# Side-chain changes in a nanobody designed against a plasmid stabilization protein

The target is a plasmid stabilization protein from Candidatus Wolfebacteria, or possibly one domain of it, and the binder is a 120-residue nanobody. All structures are computed, and so is every verdict on whether a change helps, harms or maintains binding; nothing is measured.

Target sequence: MAYRVFIERNAEKKFKKTPKEIKKKIIAAAVELKNNPRPLNVRKIGDSENYYRIRIGDYRIIYEIDEKGKKVNIFRIRHWKEAYLNL

Starting nanobody: QVQLQESGGGLVQAGGSLRLSCAASGSTFGIHYMGWYRQAPGKEREQVAGIYSYGSTTYADSVKGRFTISRDNDTVYLQMNSLKPEDTAVYYCAASRDLLVRTIDDIDYWGQGTQVTVSS

Here is the predicted structure of the unmutated complex.
Amino acid sequence: MAYRVFIERNAEKKFKKTPKEIKKKIIAAAVELKNNPRPLNVRKIGDSENYYRIRIGDYRIIYEIDEKGKKVNIFRIRHWKEAYLNL
Amino acid sequence: QVQLQESGGGLVQAGGSLRLSCAASGSTFGIHYMGWYRQAPGKEREQVAGIYSYGSTTYADSVKGRFTISRDNDTVYLQMNSLKPEDTAVYYCAASRDLLVRTIDDIDYWGQGTQVTVSS
Repeated sequence: MAYRVFIERNAEKKFKKTPKEIKKKIIAAAVELKNNPRPLNVRKIGDSENYYRIRIGDYRIIYEIDEKGKKVNIFRIRHWKEAYLNL
Repeated sequence: QVQLQESGGGLVQAGGSLRLSCAASGSTFGIHYMGWYRQAPGKEREQVAGIYSYGSTTYADSVKGRFTISRDNDTVYLQMNSLKPEDTAVYYCAASRDLLVRTIDDIDYWGQGTQVTVSS
């Protein structure tokens, strides 16, 4: 049961600016999300939405799962320091 | 809506070279994968080479060392050297918005195909 993994425009811009080693880990995580969109290290965000967060080094990848369409949409990539204002 | 325009196919003798080009037009934002597939008569369509917007490339084992994929924005190229009769096929440009293409089902857009014929 395989999912497709997409990335929204703003997250893509952040992805391109991310250090090379982190980019490799993000791609590896995307491979895992295609097989299992809820890996063991995932955290669900918000009770009324299918929003999820995973940690990759000092970065957080925020994504949405479309179960019917079998799609994962990565819509935010943030460094943990950038999240201070959202705590 | 994306259109893929292929060029560069033709007839060539074994040992020769060809260069395929494919230009994507339309709503091309978010296309991460561009690549080439080929299909010989009576066979399944198979990946030949692919390249991602983030720089990664893939090649079929049968073409490694002979074919080189490259990309300039929304145009992808396939340099085919040391061609063999077994490379004879229709070559299709392919594009995907998926961050990783693992199977042919992950391809979103196809070109019309261009014939490559390698004579002995």

The site includes a target strand running from Arg4 to Ile7 and nearby helical surface bearing Arg9, Glu12, Phe15, Ile27, Ala30, Val31, Lys34 and Asn35. In the starting model, the nanobody's CDR3 loop lies along the strand and reaches Lys34, CDR1 approaches Arg9 and Glu12, and CDR2 meets Phe15 and Ile27. Residues are numbered sequentially along each chain, not by an antibody scheme, and all changes are in the nanobody.

1. Gly30Thr/His32Gly/Leu99Ile. In CDR1, Gly30 only grazes target Glu12, while His32 rests against target Ile7 and Glu12. Leu99 in CDR3 pairs its backbone with target Val5 and touches Ile7. The variant is predicted to strengthen binding and becomes the best design so far. Thr30 contacts Ile7 and hydrogen-bonds to its backbone, Gly32 has no lasting contact, and Ile99 keeps the pairing while adding packing against Val5. Nanobody Ser53 gains a hydrogen bond to Glu12, although some contacts elsewhere lapse, including the salt bridge from nanobody Asp106 to target Arg4. Beta-branched isoleucine may suit the strand pairing, but no change can be credited alone.

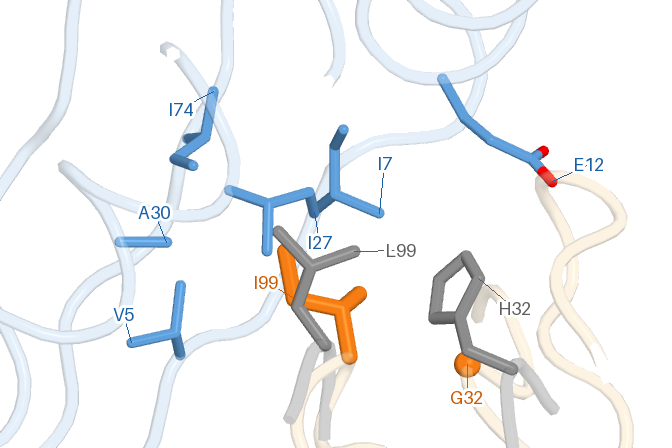
Leu99Ile and His32Gly near target Val5, Ile7 and Glu12, with old side chains in gray, new ones in orange and target residues in blue. These views use one predicted model apiece and draw its polar contacts as dashes; the text follows the consensus of the predictions, so the two can differ.

2. Thr30Lys/Ser53Asn/Asp98Trp. Thr30 hydrogen-bonds to the target's Ile7 backbone, and Ser53 in CDR2 to Glu12. Asp98 in CDR3 forms salt bridges with target Arg4 and Lys34 and a hydrogen bond to the Val5 backbone. Predicted binding is far weaker, and the nanobody cannot be placed reliably. A bulky, neutral indole probably fits poorly between two positive side chains, though the other changes may contribute.

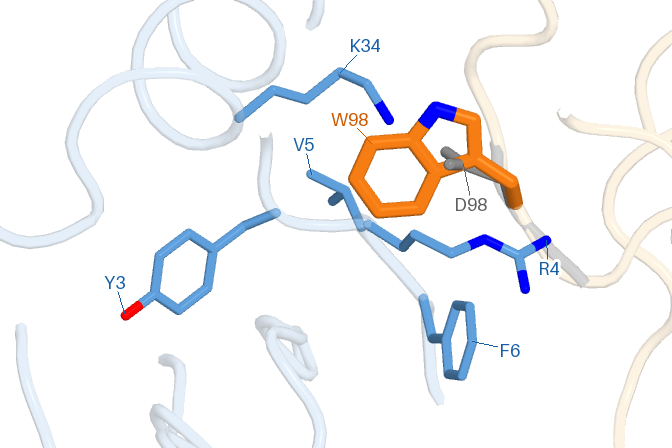
Asp98Trp, overlaid on the earlier design's pose, with target Arg4, Val5 and Lys34.

3. Tyr54His. Tyr54 in CDR2 lies against the hydrophobic target residues Phe15 and Ile27. The change is predicted to impair binding. Histidine reaches the same residues, but its smaller, more polar ring probably covers them less effectively.

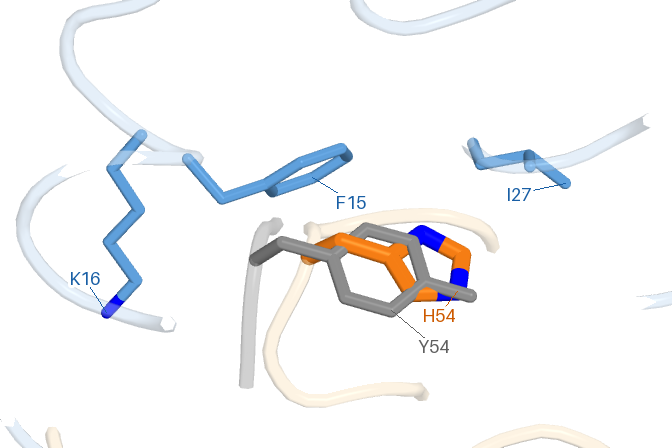
Tyr54His beside target Phe15, Lys16 and Ile27.

4. Tyr54Trp/Arg97Gln/Asp108Glu. Tyr54 covers target Phe15 and Ile27. In CDR3, Arg97 lies on target Phe6, close to the like charge of Lys71, and Asp108 forms a salt bridge with target Arg4. The result is a large predicted loss. Each replacement keeps the main contact of its predecessor, yet Arg4 loses its hydrogen bonds to nanobody Ser96 and Asp106 and its salt bridge with Asp98. Disruption of this network is a plausible cause, although it cannot be traced to one change.

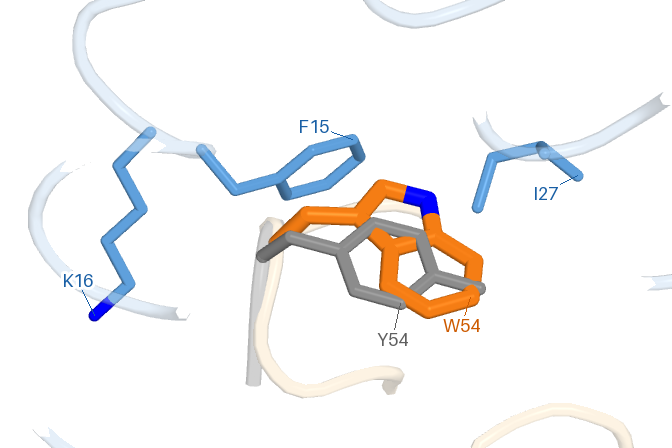
Tyr54Trp with target Phe15, Lys16 and Ile27.

5. Ser53Lys/Tyr54Phe/Arg97Phe. Ser53 hydrogen-bonds to target Glu12, Tyr54 contacts Phe15 and Ile27, and Arg97 contacts Phe6. Predicted binding is weaker. Lys53 forms a salt bridge with Glu12 but also sits near target Lys16, whose positive charge may offset the benefit. Phe54 extends its contacts to Ile7 and Glu12, and Phe97 stays on Phe6. Meanwhile, nanobody Leu100 loses its packing against target Ala30 and Val31, which may also cost binding.

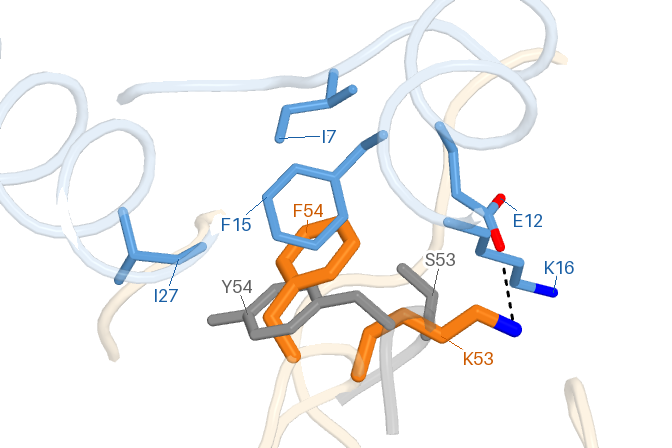
Tyr54Phe and Ser53Lys near target Glu12, Phe15, Lys16 and Ile27.

6. Tyr54Ser/Arg97Tyr/Leu100Asp. Tyr54 meets target Phe15 and Ile27, Arg97 meets Phe6, and Leu100 in CDR3 nestles against Ala30, Val31 and Lys34. The variant is predicted to weaken binding greatly, and no dependable complex emerges. Serine removes the ring from one hydrophobic patch and aspartate brings a charge to another, so either could be responsible.

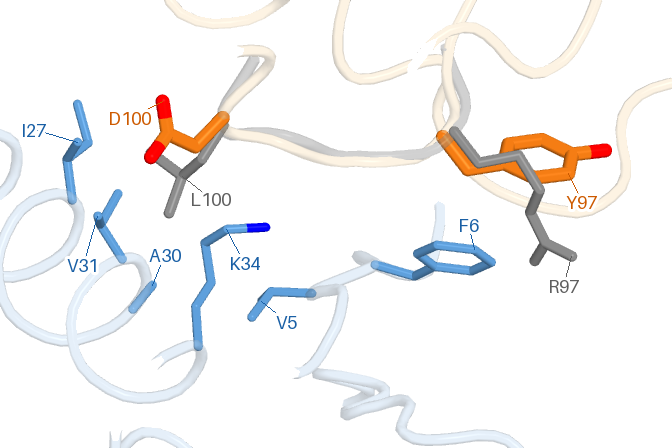
Leu100Asp and Arg97Tyr with target Phe6, Ala30, Val31 and Lys34.

7. Tyr54Phe. This change, now made alone, removes only the hydroxyl from the ring lying on target Phe15 and Ile27. It gives a predicted loss. Phenylalanine keeps the same neighbors, and no hydrogen bond is seen for the tyrosine, so the contacts do not explain the apparent value of the hydroxyl.

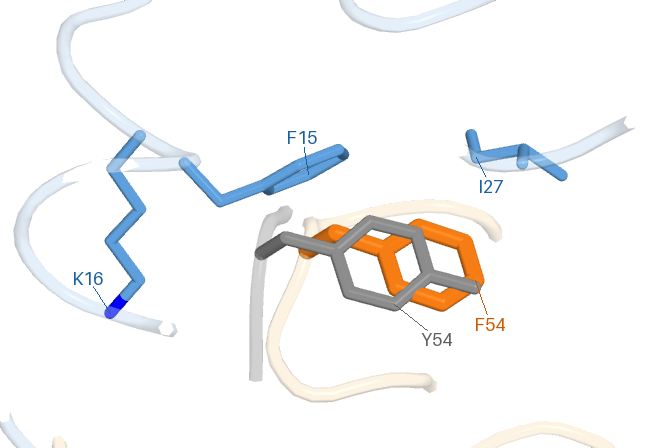
Tyr54Phe next to target Phe15, Lys16 and Ile27.

8. Tyr54Gly. The whole side chain facing target Phe15 and Ile27 is removed. Predicted binding is much weaker. Gly54 scarcely reaches Phe15 and loses Ile27, presumably leaving the patch uncovered. The loss exceeds those with histidine or phenylalanine, suggesting that a ring provides much of this position's contribution.

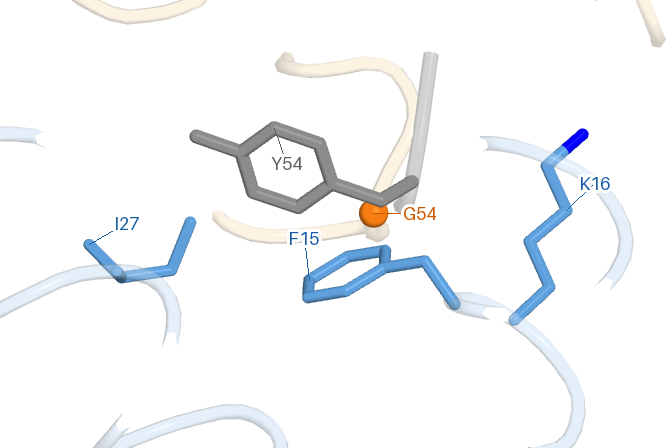
Tyr54Gly with target Phe15, Lys16 and Ile27.

9. Thr30Gly/Ser53Arg/Asp98Glu. Thr30 binds the target's Ile7 backbone, Ser53 binds Glu12, and Asp98 links Arg4, Val5 and Lys34. The combination is predicted to impair binding severely, leaving the nanobody's position uncertain. Keeping a negative charge at position 98 is thus insufficient in this variant. Glutamate may be too long there, but the missing threonine or the large arginine could equally be at fault.

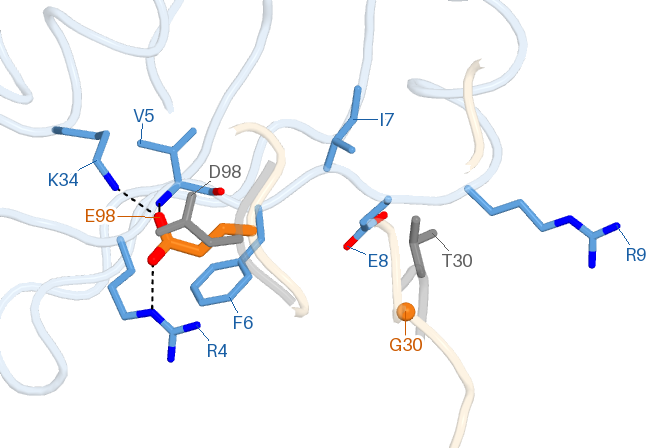
Asp98Glu and Thr30Gly near target Arg4, Val5, Ile7 and Lys34.

10. Ser53Lys/Asp98Leu/Leu100Ile. Ser53 contacts target Glu12, Asp98 bridges Arg4 and Lys34, and Leu100 touches Ala30, Val31 and Lys34. A large predicted loss follows, with no trustworthy binding geometry. Leucine can form neither the salt bridges nor the side-chain hydrogen bond of aspartate. It is a likely contributor, since Lys53 still allows a modelled complex in variant 5, but its effect is not isolated.

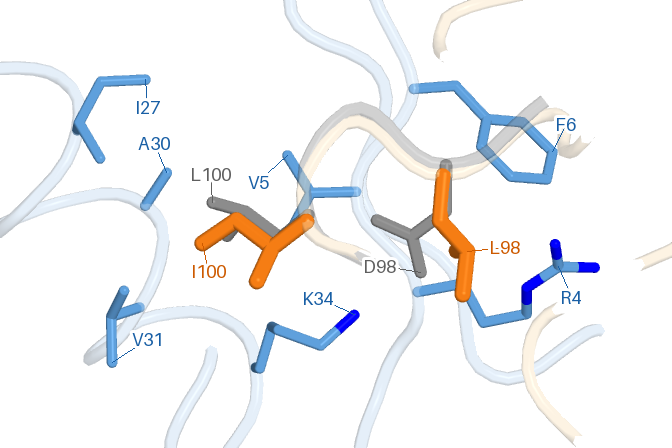
Asp98Leu and Leu100Ile, overlaid on the earlier design's pose, with target Arg4, Ala30, Val31 and Lys34.

11. Asp106Glu. In the best design so far, Asp106 in CDR3 hydrogen-bonds through its backbone to target Arg4. The change is predicted to improve binding and is carried forward. Glu106 keeps that bond and forms a salt bridge with target Lys34. The extra methylene probably brings the carboxylate within easier reach of the lysine.

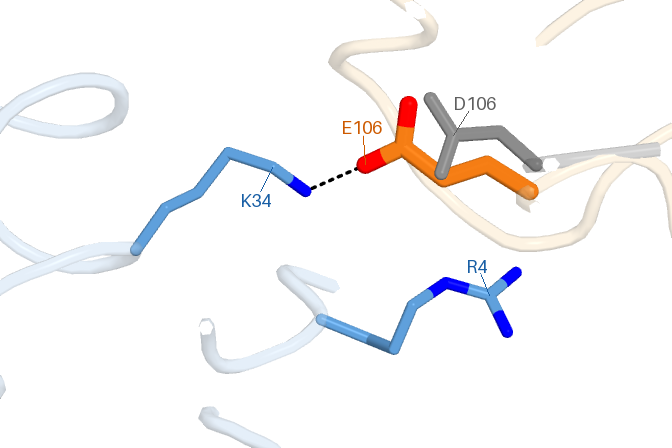
Asp106Glu with target Arg4 and Lys34.

12. Asp108Pro. Asp108 forms a salt bridge with target Arg4. Replacing it is predicted to weaken binding sharply. Proline makes no persistent target contact, and Arg4 also loses its hydrogen bond to nanobody Ser96 and its salt bridge with Asp98. The backbone of nanobody Leu100 no longer bonds to target Lys34. Besides removing a charge, proline may distort the base of CDR3, which would account for these wider effects.

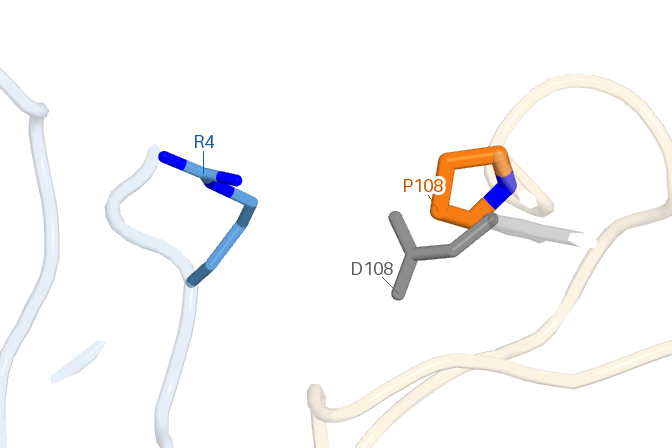
Asp108Pro beside target Arg4.

13. Thr28Asp/Thr30Asp/Asp98Gln. Thr28 in CDR1 just brushes target Arg9. Thr30 hydrogen-bonds to the Ile7 backbone and contacts Glu12, while Asp98 engages Arg4, Val5 and Lys34. Predicted binding is far weaker, and the model does not settle on a credible arrangement. Gln98 gives up the charge facing the basic residues, and Asp30 would put an acid near Glu12. Both are plausible liabilities.

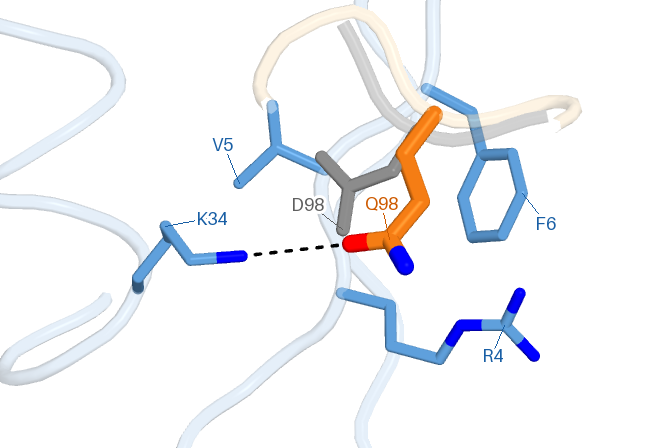
Asp98Gln with target Arg4, Val5, Phe6 and Lys34.

14. Leu100Val. Leu100 sits against target Ala30, Val31 and Lys34, with its backbone hydrogen-bonded to Lys34. The change brings a predicted gain and joins the best design so far. Valine retains all these contacts, so they offer no direct explanation. The shorter side chain may simply fit more comfortably against the helix.

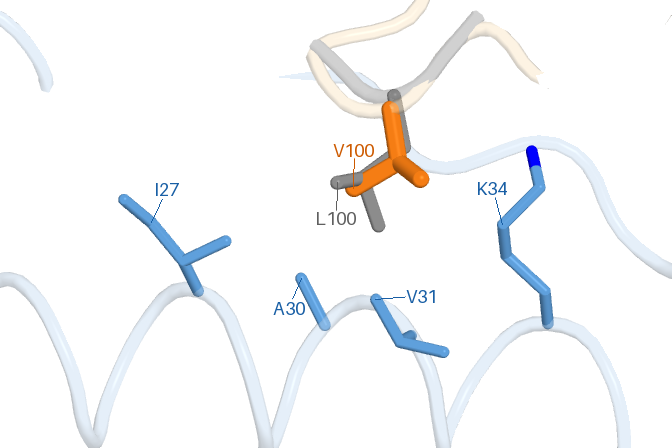
Leu100Val near target Ile27, Ala30, Val31 and Lys34.

15. Ser27Lys. Ser27 in CDR1 makes only glancing contact with target Arg9. Predicted binding is essentially unchanged, and serine is retained. Lysine has no consistent contact with the target, so it probably points into solvent, where its charge matters little.

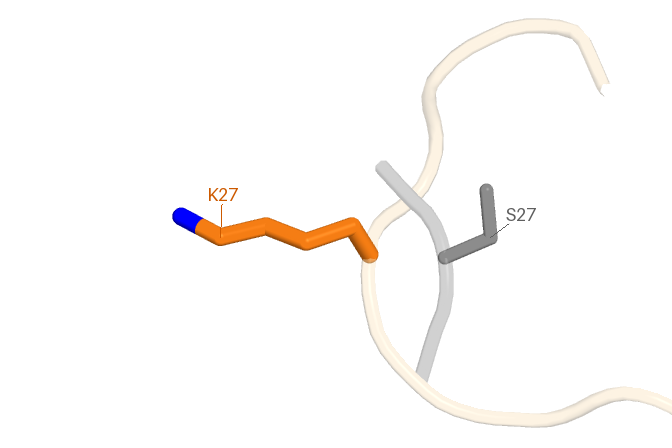
Ser27Lys, with no target residue close enough to be drawn.

16. Ser27Thr. The same serine at the edge of target Arg9 gains a methyl group. The change is predicted to leave binding about the same and is not adopted. Threonine also only skims Arg9, consistent with a peripheral position.

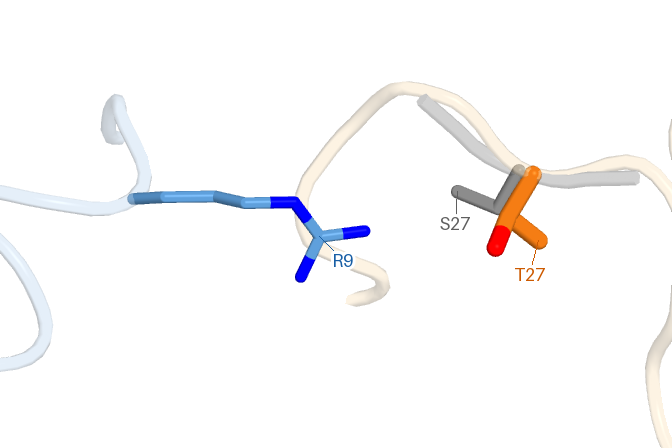
Ser27Thr beside target Arg9.

17. Tyr54Glu/Ile99Val/Val100Leu. Tyr54 covers target Phe15 and Ile27. Ile99 pairs with Val5 and contacts Ile7 and Ala30, and Val100 meets Ala30, Val31 and Lys34. The variant is predicted to impair binding greatly. Glu54 stays on the hydrophobic patch, where a carboxylate is probably costly. Val99 keeps the pairing but loses Ile7, and Leu100 loses Ala30 and the hydrogen bond to Lys34. The return to leucine undoes an earlier predicted gain, but the share of each change is unknown.

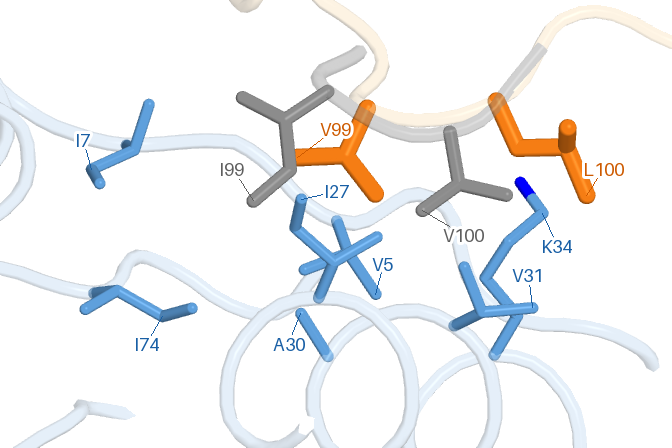
Ile99Val and Val100Leu with target Val5, Ile7, Ala30, Val31 and Lys34.

18. Asp98Gly. Asp98 forms salt bridges with target Arg4 and Lys34 and hydrogen-bonds to the Val5 backbone. Predicted binding is weaker. Glycine only grazes Arg4, Val5 and Phe6, and nanobody Thr30 trades its hydrogen bond to the Ile7 backbone for one to Glu12. This isolated change supports a role for the aspartate. Its predicted cost is milder than in the variants with larger residues here, which may reflect crowding in those variants or their accompanying changes.

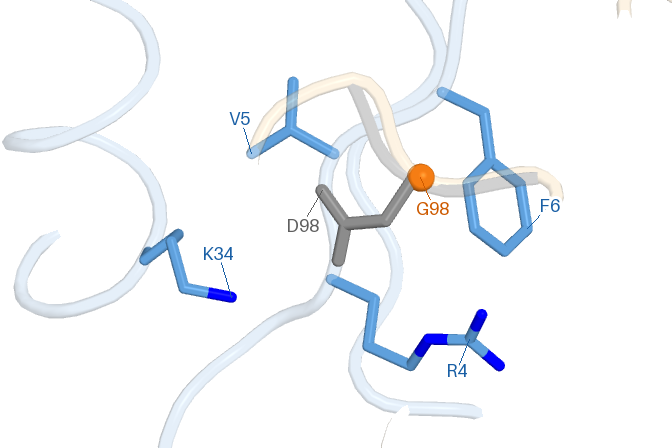
Asp98Gly with target Arg4, Val5, Phe6 and Lys34.

The best design overall is variant 14, which carries Gly30Thr/His32Gly/Leu99Ile/Leu100Val/Asp106Glu. Its interface is modelled with confidence, and its predicted binding is far stronger than that of the starting nanobody.

Final nanobody: QVQLQESGGGLVQAGGSLRLSCAASGSTFTIGYMGWYRQAPGKEREQVAGIYSYGSTTYADSVKGRFTISRDNDTVYLQMNSLKPEDTAVYYCAASRDIVVRTIDEIDYWGQGTQVTVSS

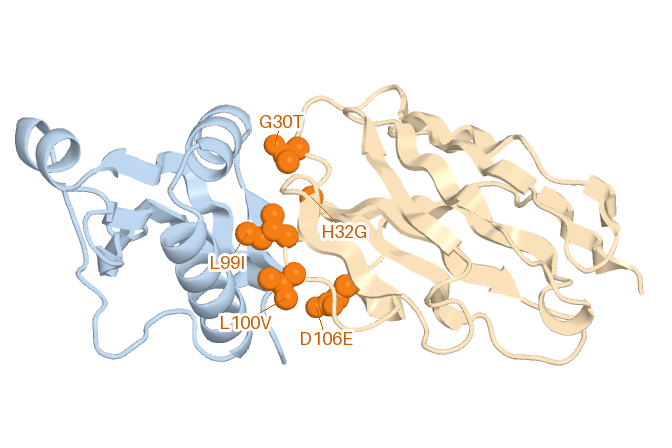
The final complex, with the target in pale blue, the nanobody in pale orange and side chains that differ from the start as orange spheres.

For this target, the predictions favor an acidic CDR3 facing Arg4 and Lys34. Nanobody Asp98 bridges both, Asp108 and Ser96 hold Arg4, and glutamate suits position 106 better than aspartate. Alongside them, branched hydrophobic residues are favored: Ile99 pairs with the target strand at Val5, and the compact Val100 fits against Ala30 and Val31. Tyrosine is the preferred residue tested at nanobody position 54, over target Phe15 and Ile27. Small hydroxyl side chains at positions 30 and 53 supply hydrogen bonds to the target's Ile7 backbone and Glu12, and Arg97 covers target Phe6, though none of these is tested alone. Position 27 tolerates both replacements tried.

The predictions argue against removing the carboxylate at position 98, placing proline at 108, and trimming or deleting the tyrosine at 54. With less certainty, because the evidence comes from combined changes, they also disfavor larger residues at 98, acids against the hydrophobic patches, and long basic side chains at 53, near target Lys16.